# Mutating an antibody Fv against an ABM domain-containing protein

The target is an ABM domain-containing protein from Oceanospirillaceae.

Target sequence: MIRVLIERNIMDGLEDIYEESVRNILQSAIQAPGFLAGESMKDASNPLRRLTLSKWRSIQDWNNWNNSNQRTELMYKIDPMLSEPEKITILEHA

Starting Fv, with heavy chain (HC) and light chain (LC) each numbered sequentially: VH: EVKLEESGGGLVQPGGSMKLSCAASGFTFSERRMDWVRQSPEKGLEWVAEIFYKGNNYAIHYAESVKGRFTVSRDDSKSSVYLQMNSLRAEDTGIYYCSGGNSEYWGQGTLVTVSA VL: QVVLTQSPGIMSASPGEKVTITCSASSSVDFMYWFQQKPGTSPKLWIYSTSKLASGVPARFRGSGSGTSYSLTISRMEAEDAATYYCQQLTYPPQTFGGGTKLEIK

A model of the two together, with the target as the first chain:
Amino acid sequence: MIRVLIERNIMDGLEDIYEESVRNILQSAIQAPGFLAGESMKDASNPLRRLTLSKWRSIQDWNNWNNSNQRTELMYKIDPMLSEPEKITILEHA
Amino acid sequence: EVKLEESGGGLVQPGGSMKLSCAASGFTFSERRMDWVRQSPEKGLEWVAEIFYKGNNYAIHYAESVKGRFTVSRDDSKSSVYLQMNSLRAEDTGIYYCSGGNSEYWGQGTLVTVSA
Amino acid sequence: QVVLTQSPGIMSASPGEKVTITCSASSSVDFMYWFQQKPGTSPKLWIYSTSKLASGVPARFRGSGSGTSYSLTISRMEAEDAATYYCQQLTYPPQTFGGGTKLEIK
């Protein structure tokens, strides 16, 4: 069982559009094999910094979702909203 | 300082081929989408192709006018993006720019002339 | 694909005049980018996210709009604003540019 942290910085003025797009990608991920949970959060001190935290049965299930055509198509809308490259961190229980 | 530098343009006959290169520096090239955009007096700015990074599965898209004739590729170890152009036509004539950072960064362009 | 139609294609303005350039999309998009280009130079990002000015852009410029209708406005024309302006959408593949608006000083 693993967790995936995605950190994003969005361009000023696109907050509402980003939030809608992230809801859509999470709604699609719910149907992916091995998805267990997910949430979208923002940094309270920097509202342009956004995070998603998801939980997956295995790294193989995450990789299958991450490489899927469905995720790739949904990420097309998110990419132009980013002021910096996103950072993905794979986490395991210590 | 971000720099994008196109090269490889020149004169070519209709039906010919040409390969353009764009060398990038000053940003994390391997994590950014790169685009080719061309410009002519008749059509203005016309998007040609894009190539995503590993995080978006290196997804590639082409303008309808160039599909099947042009191939975009990237080499992250050289911070470079390429445009292979085959079966060139007179309407492909123009200045070809590479662009990155969601259109924030532009090179100076390289002129491609397709003429008998 | 989303077609962007700019209006007018060419216009002139006297110093101090208000200028409005429009960009109409064939279907709804989420935001608009605008570029300024002067002869012999590369396009420069001028307005991003519909209304945000790029670095170094004078405050007399304003971007606005939503859905299918977007505009670039100059509150008071200056000679240095003479250029060609392009709109661009990045919401739906393939990304597309408008045909451009050439703005001249009288």
């Amino acid at each position: 069982m693993i967790r995936v942290l995605i950190e994003r910085n969005i361009m000023d003025g696109l907050e509402d559009i980003y939030e809608e797009s992230v809801r859509n990608i999470l709604q699609s991920a719910i149907q992916a094999p091995g998805f267990l949970a997910g949430e979208s959060m923002k940094d309270a001190s920097n509202p342009l910094r956004r995070l998603t935290l998801s939980k997956w049965r295995s790294i193989q299930d995450w990789n299958n979702w991450n490489n899927s055509n469905q995720r790739t198509e949904l990420m097309y809308k998110i990419d132009p909203m980013l002021s910096e490259p996103e950072k993905i961190t794979i986490l395991e229980h210590a | 300082e971000v720099k994008l530098e196109e090269s490889g343009g020149g004169l070519v006959q209709p039906g010919g081929s040409m390969k353009l290169s764009c060398a990038a520096s000053g940003f994390t090239f391997s994590e950014r989408r790169m685009d080719w955009v061309r410009q002519s007096p008749e059509k203005g700015l016309e998007w040609v192709a894009e190539i995503f990074y590993k995080g978006n599965n290196y997804a590639i898209h082409y303008a309808e006018s160039v599909k099947g004739r042009f191939t975009v590729s990237r080499d992250d170890s050289k911070s470079s993006v390429y445009l292979q152009m085959n079966s060139l036509r007179a309407e492909d004539t123009g200045i070809y720019y590479c662009s990155g950072g969601n259109s924030e960064y532009w090179g100076q362009g390289t002129l491609v002339t397709v003429s008998a | 694909q989303v077609v962007l139609t700019q209006s007018p294609g060419i216009m002139s303005a006297s110093p101090g005049e208000k200028v409005t350039i429009t960009c109409s999309a064939s279907s709804s998009v989420d935001f608009m980018y605008w570029f300024q280009q002067k002869p012999g130079t590369s396009p420069k990002l001028w307005i991003y996210s519909t209304s945000k000015l790029a670095s170094g852009v004078p405050a007399r410029f304003r971007g606005s709009g939503s859905g299918t209708s977007y505009s670039l406005t100059i509150s008071r024309m200056e000679a240095e604003d003479a250029a060609t302006y392009y709109c661009q959408q990045l919401t739906y593949p393939p990304q597309t540019f408008g045909g451009g608006t050439k703005l001249e000083i009288k």

All structures and binding effects here are inferred by computation, not measured.

## Step 1

HC Y53Q/G55L with LC S49Y is predicted to be strongly deleterious. In the starting baseline, HC Y53 in CDR-H2 hydrogen-bonds to target D79, HC G55 grazes target R71, and LC S49 in CDR-L2 rests against target L14. The mutant cannot be placed reliably, so the cause stays unresolved. The baseline stands.

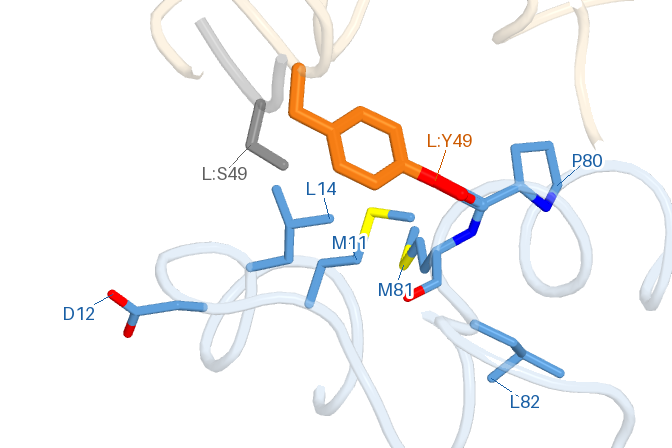
LC S49Y, with the old side chain gray, the new one orange, and target M11, D12, L14 and P80–L82 blue. Dashes in these pictures mark polar contacts in a single prediction; the text follows the consensus of the predictions, so the two can differ.

## Step 2

The predicted effect of HC F52L/N102H with LC L90M is positive, and all three enter the baseline. HC L52 in CDR-H2 keeps target Y76 but releases target D79. In CDR-H3, HC H102 packs against target D79 and P80, giving up asparagine's hydrogen bonds to the target backbone. LC M90 in CDR-L3 still covers target P80. Elsewhere, HC R33 gains a hydrogen bond to target Y76. A better fit around target P80 is plausible, but no mutation is isolated.

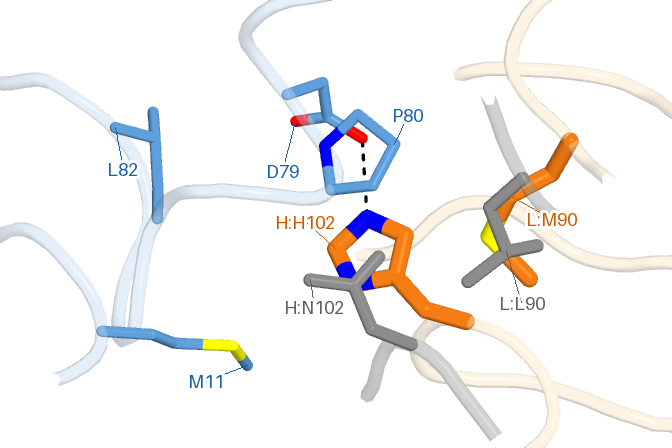
HC N102H and LC L90M beside target M11, D79, P80 and L82.

## Step 3

HC Y53F with LC D30S/Y33H is far inferior by the score and is discarded. HC F53 still lies against target D79 but lacks the hydroxyl that bonded to it, a likely cost beside a carboxylate. In CDR-L1, LC S30 keeps the contact with target I17, while LC H33 loses tyrosine's faint contact with target M11 and P80.

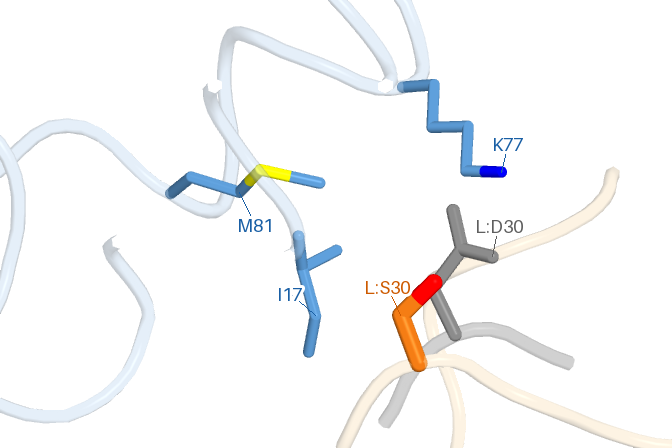
LC D30S with target I17, K77 and M81.

## Step 4

HC N56T with LC K52R is predicted to be neutral, so the baseline stays. HC position 56 in CDR-H2 only skims the target with either residue. LC R52 in CDR-L2 reproduces lysine's salt bridge to target D12, suggesting that either cation serves. The hydrogen bond from HC R33 to target Y76 disappears without evident cost.

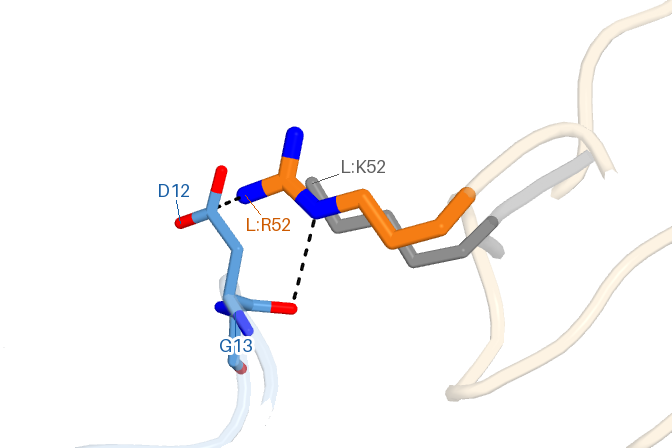
LC K52R near target D12 and G13.

## Step 5

HC R33K/N57T is computed to be highly unfavorable and is dropped. HC R33 in CDR-H1 hydrogen-bonds to target Y76 and forms a salt bridge with target D79; lysine keeps the charge but finds no stable partner. HC T57 loses asparagine's hydrogen bonds to target T72 and the backbone of target N66. Both replacements are shorter and may lack the necessary reach.

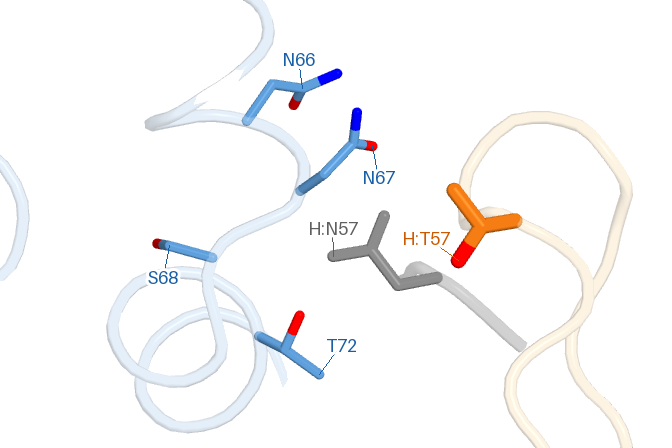
HC N57T with target N66, N67, S68 and T72.

## Step 6

HC N56Q with LC Y48V scores about level with the baseline and is not kept. The longer HC Q56 reaches target D79, and framework residue LC V48 touches target M11 as tyrosine did. Meanwhile HC E31 loses its packing against target P85. A new contact need not mean a net gain.

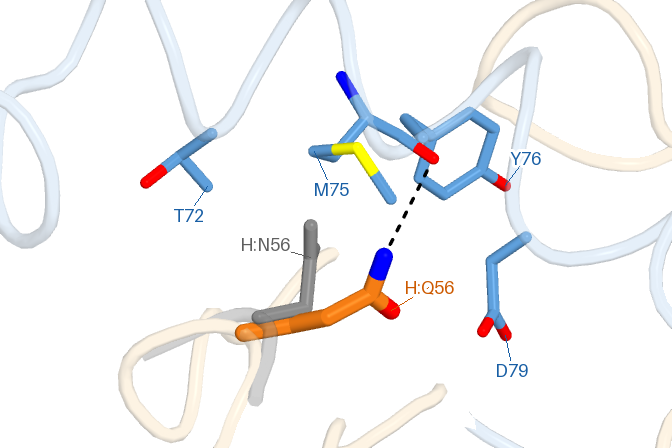
HC N56Q among target T72, M75, Y76 and D79.

## Step 7

For HC L52Y with LC D30T/F31L, the predicted effect is strongly negative, and the baseline holds. HC Y52 still meets target Y76, but LC T30 leaves target I17, and LC L31 loses the ring's packing against target P80 and M81. The binder shifts, and HC R33, Y53 and N57 each lose an interaction. The aromatic LC F31 may help set the binding orientation.

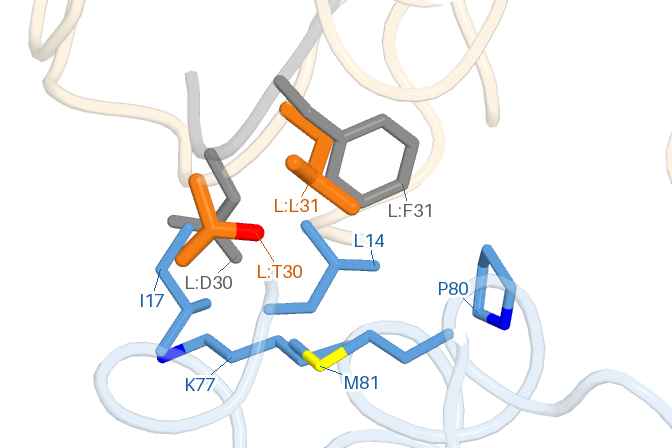
LC D30T/F31L facing target L14, I17, K77, P80 and M81.

## Step 8

HC H102N with LC M90A is inferior by the score and is set aside. The restored HC N102 touches target P80 but lacks histidine's packing against target D79. LC A90 scarcely reaches target P80, which methionine covered. Both changes remove bulk, suggesting that this proline is best well enclosed.

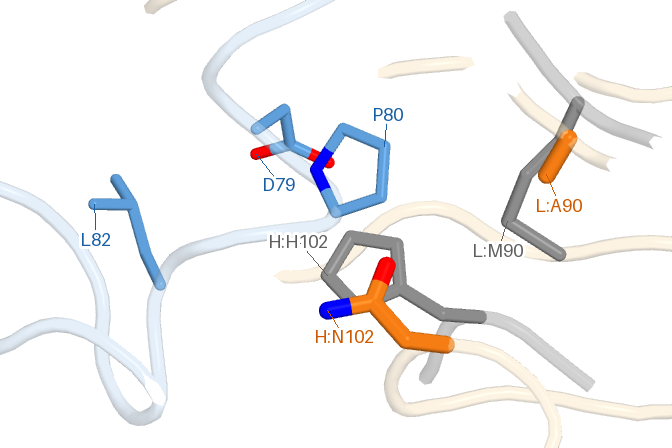
HC H102N and LC M90A around target D79, P80 and L82.

## Step 9

HC E50M with LC K52H is predicted to be severely deleterious and is rejected. In the baseline, HC E50 in CDR-H2 hydrogen-bonds to target Y76, and LC K52 pairs with target D12. Histidine, mostly uncharged at neutral pH, would probably weaken that salt bridge, but there is no dependable model of the mutant complex to check.

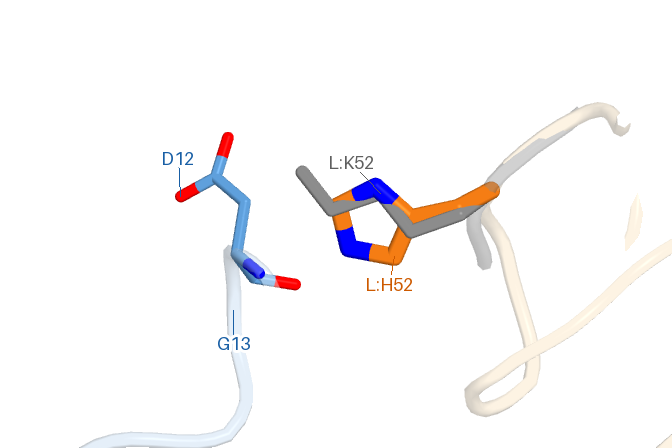
LC K52H next to target D12 and G13.

## Step 10

Computation rates HC R33I with LC D30S as very unfavorable, leaving the baseline unchanged. Isoleucine cannot make the polar bonds of HC R33 to target Y76 and D79, and serine shortens the side chain beside target I17. The new contacts are unknown because the placement is uncertain. LC D30S also appears in step 3, so it may share the blame.

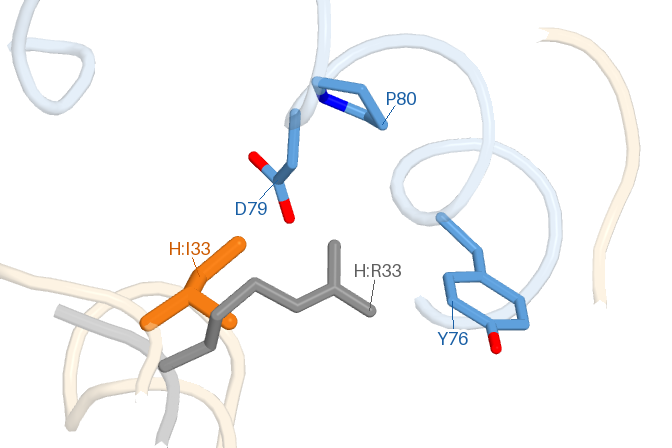
HC R33I with target Y76, D79 and P80.

## Step 11

HC R32Y/L52Y/Y53Q has a large negative predicted effect and is not adopted. Locally, little explains this: HC Y32 meets target P85, HC Y52 touches target Y76 and D79, and HC Q53 retains the hydrogen bond to target D79, though not the packing. Around target Y76, HC R33 and E50 lose hydrogen bonds while HC H61 gains one, perhaps because the added tyrosine at HC 52 disturbs its neighbors.

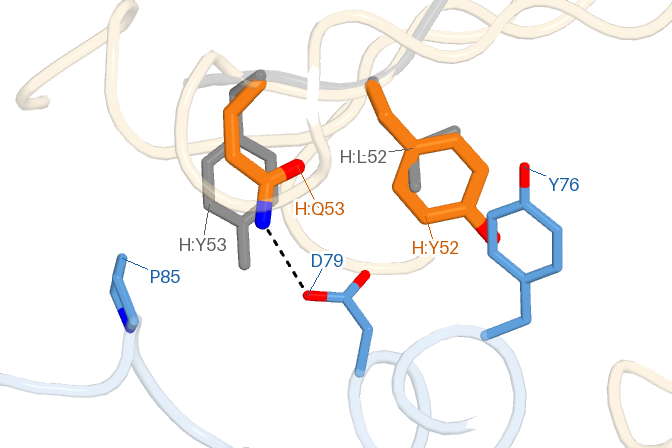
HC L52Y/Y53Q alongside target Y76, D79 and P85.

## Step 12

HC E50I/N56W is computed to be unfavorable, and the baseline remains. HC W56 gains packing against target M75 and D79. However, HC I50 loses glutamate's hydrogen bond and packing with target Y76, and HC L52 also lets go of that ring. These losses may outweigh the gain.

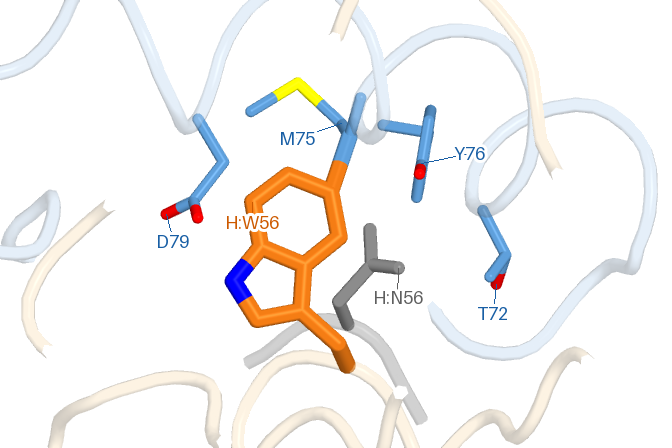
HC N56W with target T72, M75, Y76 and D79.

## Step 13

HC N56L with LC T91R is predicted to be beneficial, and both join the baseline. Two marginal positions now engage. HC L56 lies against target D79 and M75, the latter a natural partner for a nonpolar side chain. In CDR-L3, the long LC R91 packs along target K77 and hydrogen-bonds to its backbone and to target S21. Either mutation, or both, could supply the gain.

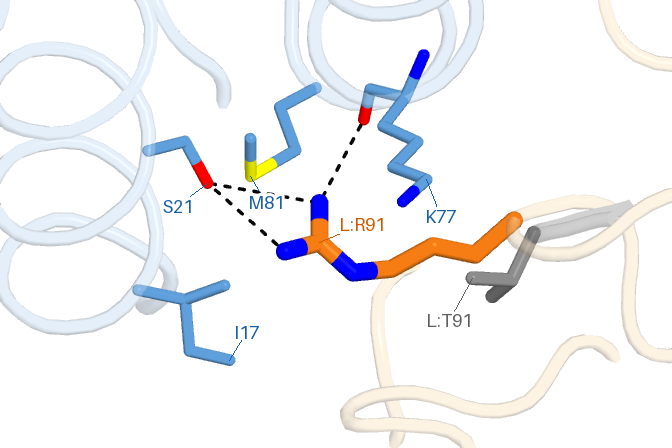
LC T91R amid target I17, S21, K77 and M81.

## Step 14

By the score, HC E31T/Y53I/H102K is greatly inferior, so it is discarded. HC E31 only brushes target P85, but HC Y53 and H102 both hydrogen-bond to target D79 in the baseline, the histidine through the target backbone. Removing both rings probably undoes this grip, although the mutant yields no trustworthy binding geometry.

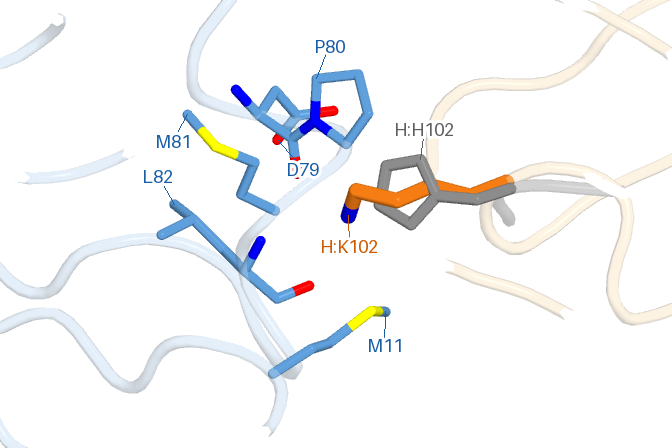
HC H102K laid onto the earlier design's pose, with target M11 and D79–L82.

## Step 15

The predicted effect of HC E31V with LC Y33V is negligible, and neither is carried forward. HC V31 in CDR-H1 sits more fully against target P85, while LC V33 loses faint contacts with target M11 and P80. Both positions appear peripheral, unless their effects cancel.

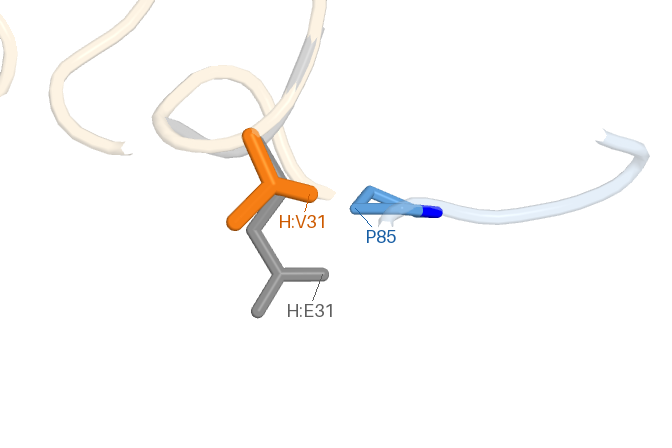
HC E31V beside target P85.

## Step 16

HC Y53N with LC D30Y/Q95M is computed to be strongly unfavorable and is dropped. The mutations remove the ring bonded to target D79, add bulk beside target I17, and alter a CDR-L3 residue that grazes target Y76. Lost reach and crowding are both possible, but the complex is too uncertain to distinguish them.

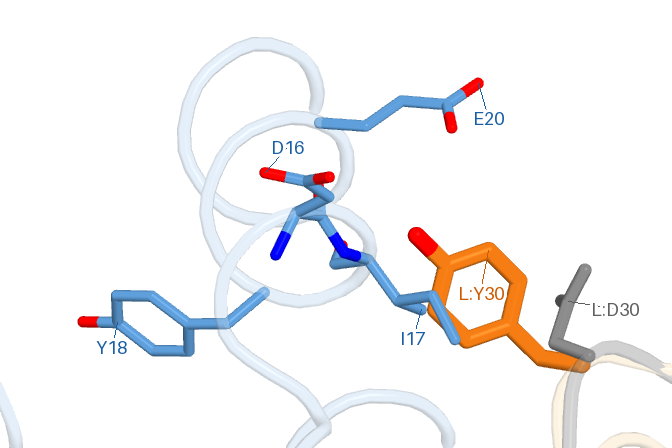
LC D30Y laid onto the earlier design's pose, with target D16, I17, Y18 and E20.

## Step 17

HC E50S with LC Y33S is superior by the score and becomes the baseline. Neither serine explains this directly: HC S50 gives up the hydrogen bond to target Y76, and LC S33 has no lasting target contact. Elsewhere, HC H61 gains a hydrogen bond to target E73, LC S49 gains one to the backbone of target D12, and LC R91 meets target I17. Yet HC R33 loses its polar bonds to target Y76 and D79, and HC Y53 its packing against the latter. Smaller side chains may let the interface settle differently.

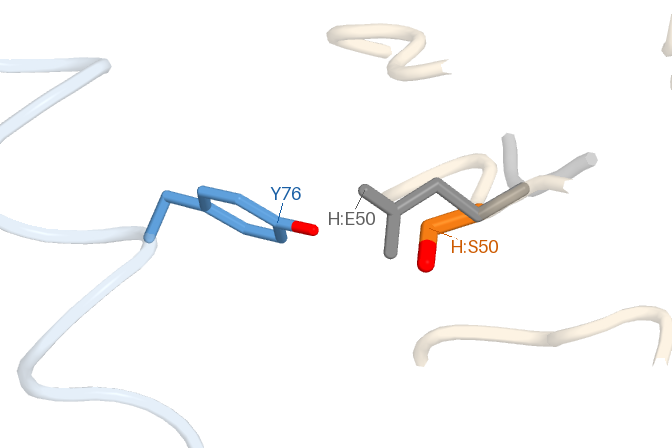
HC E50S near target Y76.

## The resulting design

The best design carries HC E50S/F52L/N56L/N102H and LC Y33S/L90M/T91R. It is predicted to be far superior to the start, with a confidently modelled interface.

Final sequence: VH: EVKLEESGGGLVQPGGSMKLSCAASGFTFSERRMDWVRQSPEKGLEWVASILYKGLNYAIHYAESVKGRFTVSRDDSKSSVYLQMNSLRAEDTGIYYCSGGHSEYWGQGTLVTVSA VL: QVVLTQSPGIMSASPGEKVTITCSASSSVDFMSWFQQKPGTSPKLWIYSTSKLASGVPARFRGSGSGTSYSLTISRMEAEDAATYYCQQMRYPPQTFGGGTKLEIK

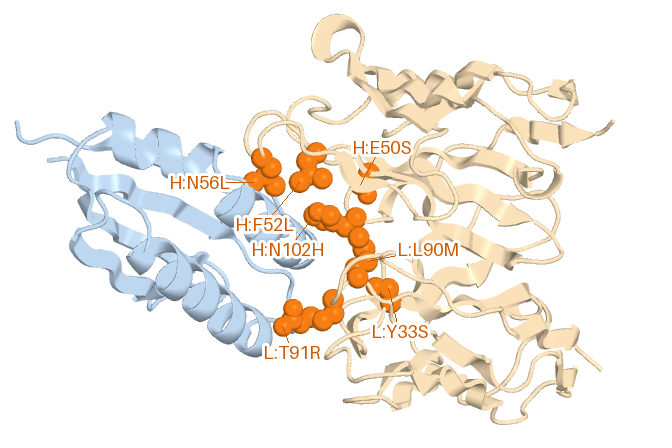
The final complex, with the target pale blue, the binder pale orange and the mutated side chains as orange spheres.

## What this target wants from a binder

Every step combines mutations, so preferences at single positions are inferences.

The predictions favor surrounding target Y76, D79 and P80. HC R33, L52 and H61 and LC P93 enclose target Y76. Target D79 suits rings that also donate hydrogen bonds, HC Y53 and H102, while target P80 suits the bulk of HC H102 and LC M90.

Around this core, they favor leucine at HC 56 against target M75, an amide at HC 57 for target N66 and T72, and a cation at LC 52 for target D12. The aromatic LC F31 and long LC R91 cover the nonpolar patch of target L14, I17 and M81. Small serines suit HC 50 and LC 33, at least together.

The predictions argue against replacing HC R33, HC Y53 or LC D30, since every variant that does so falls far behind, even though the salt bridge of HC R33 appears dispensable. They also discourage tyrosine at HC 52, bulky nonpolar residues at HC 50, and trimming the side chains that cover target P80.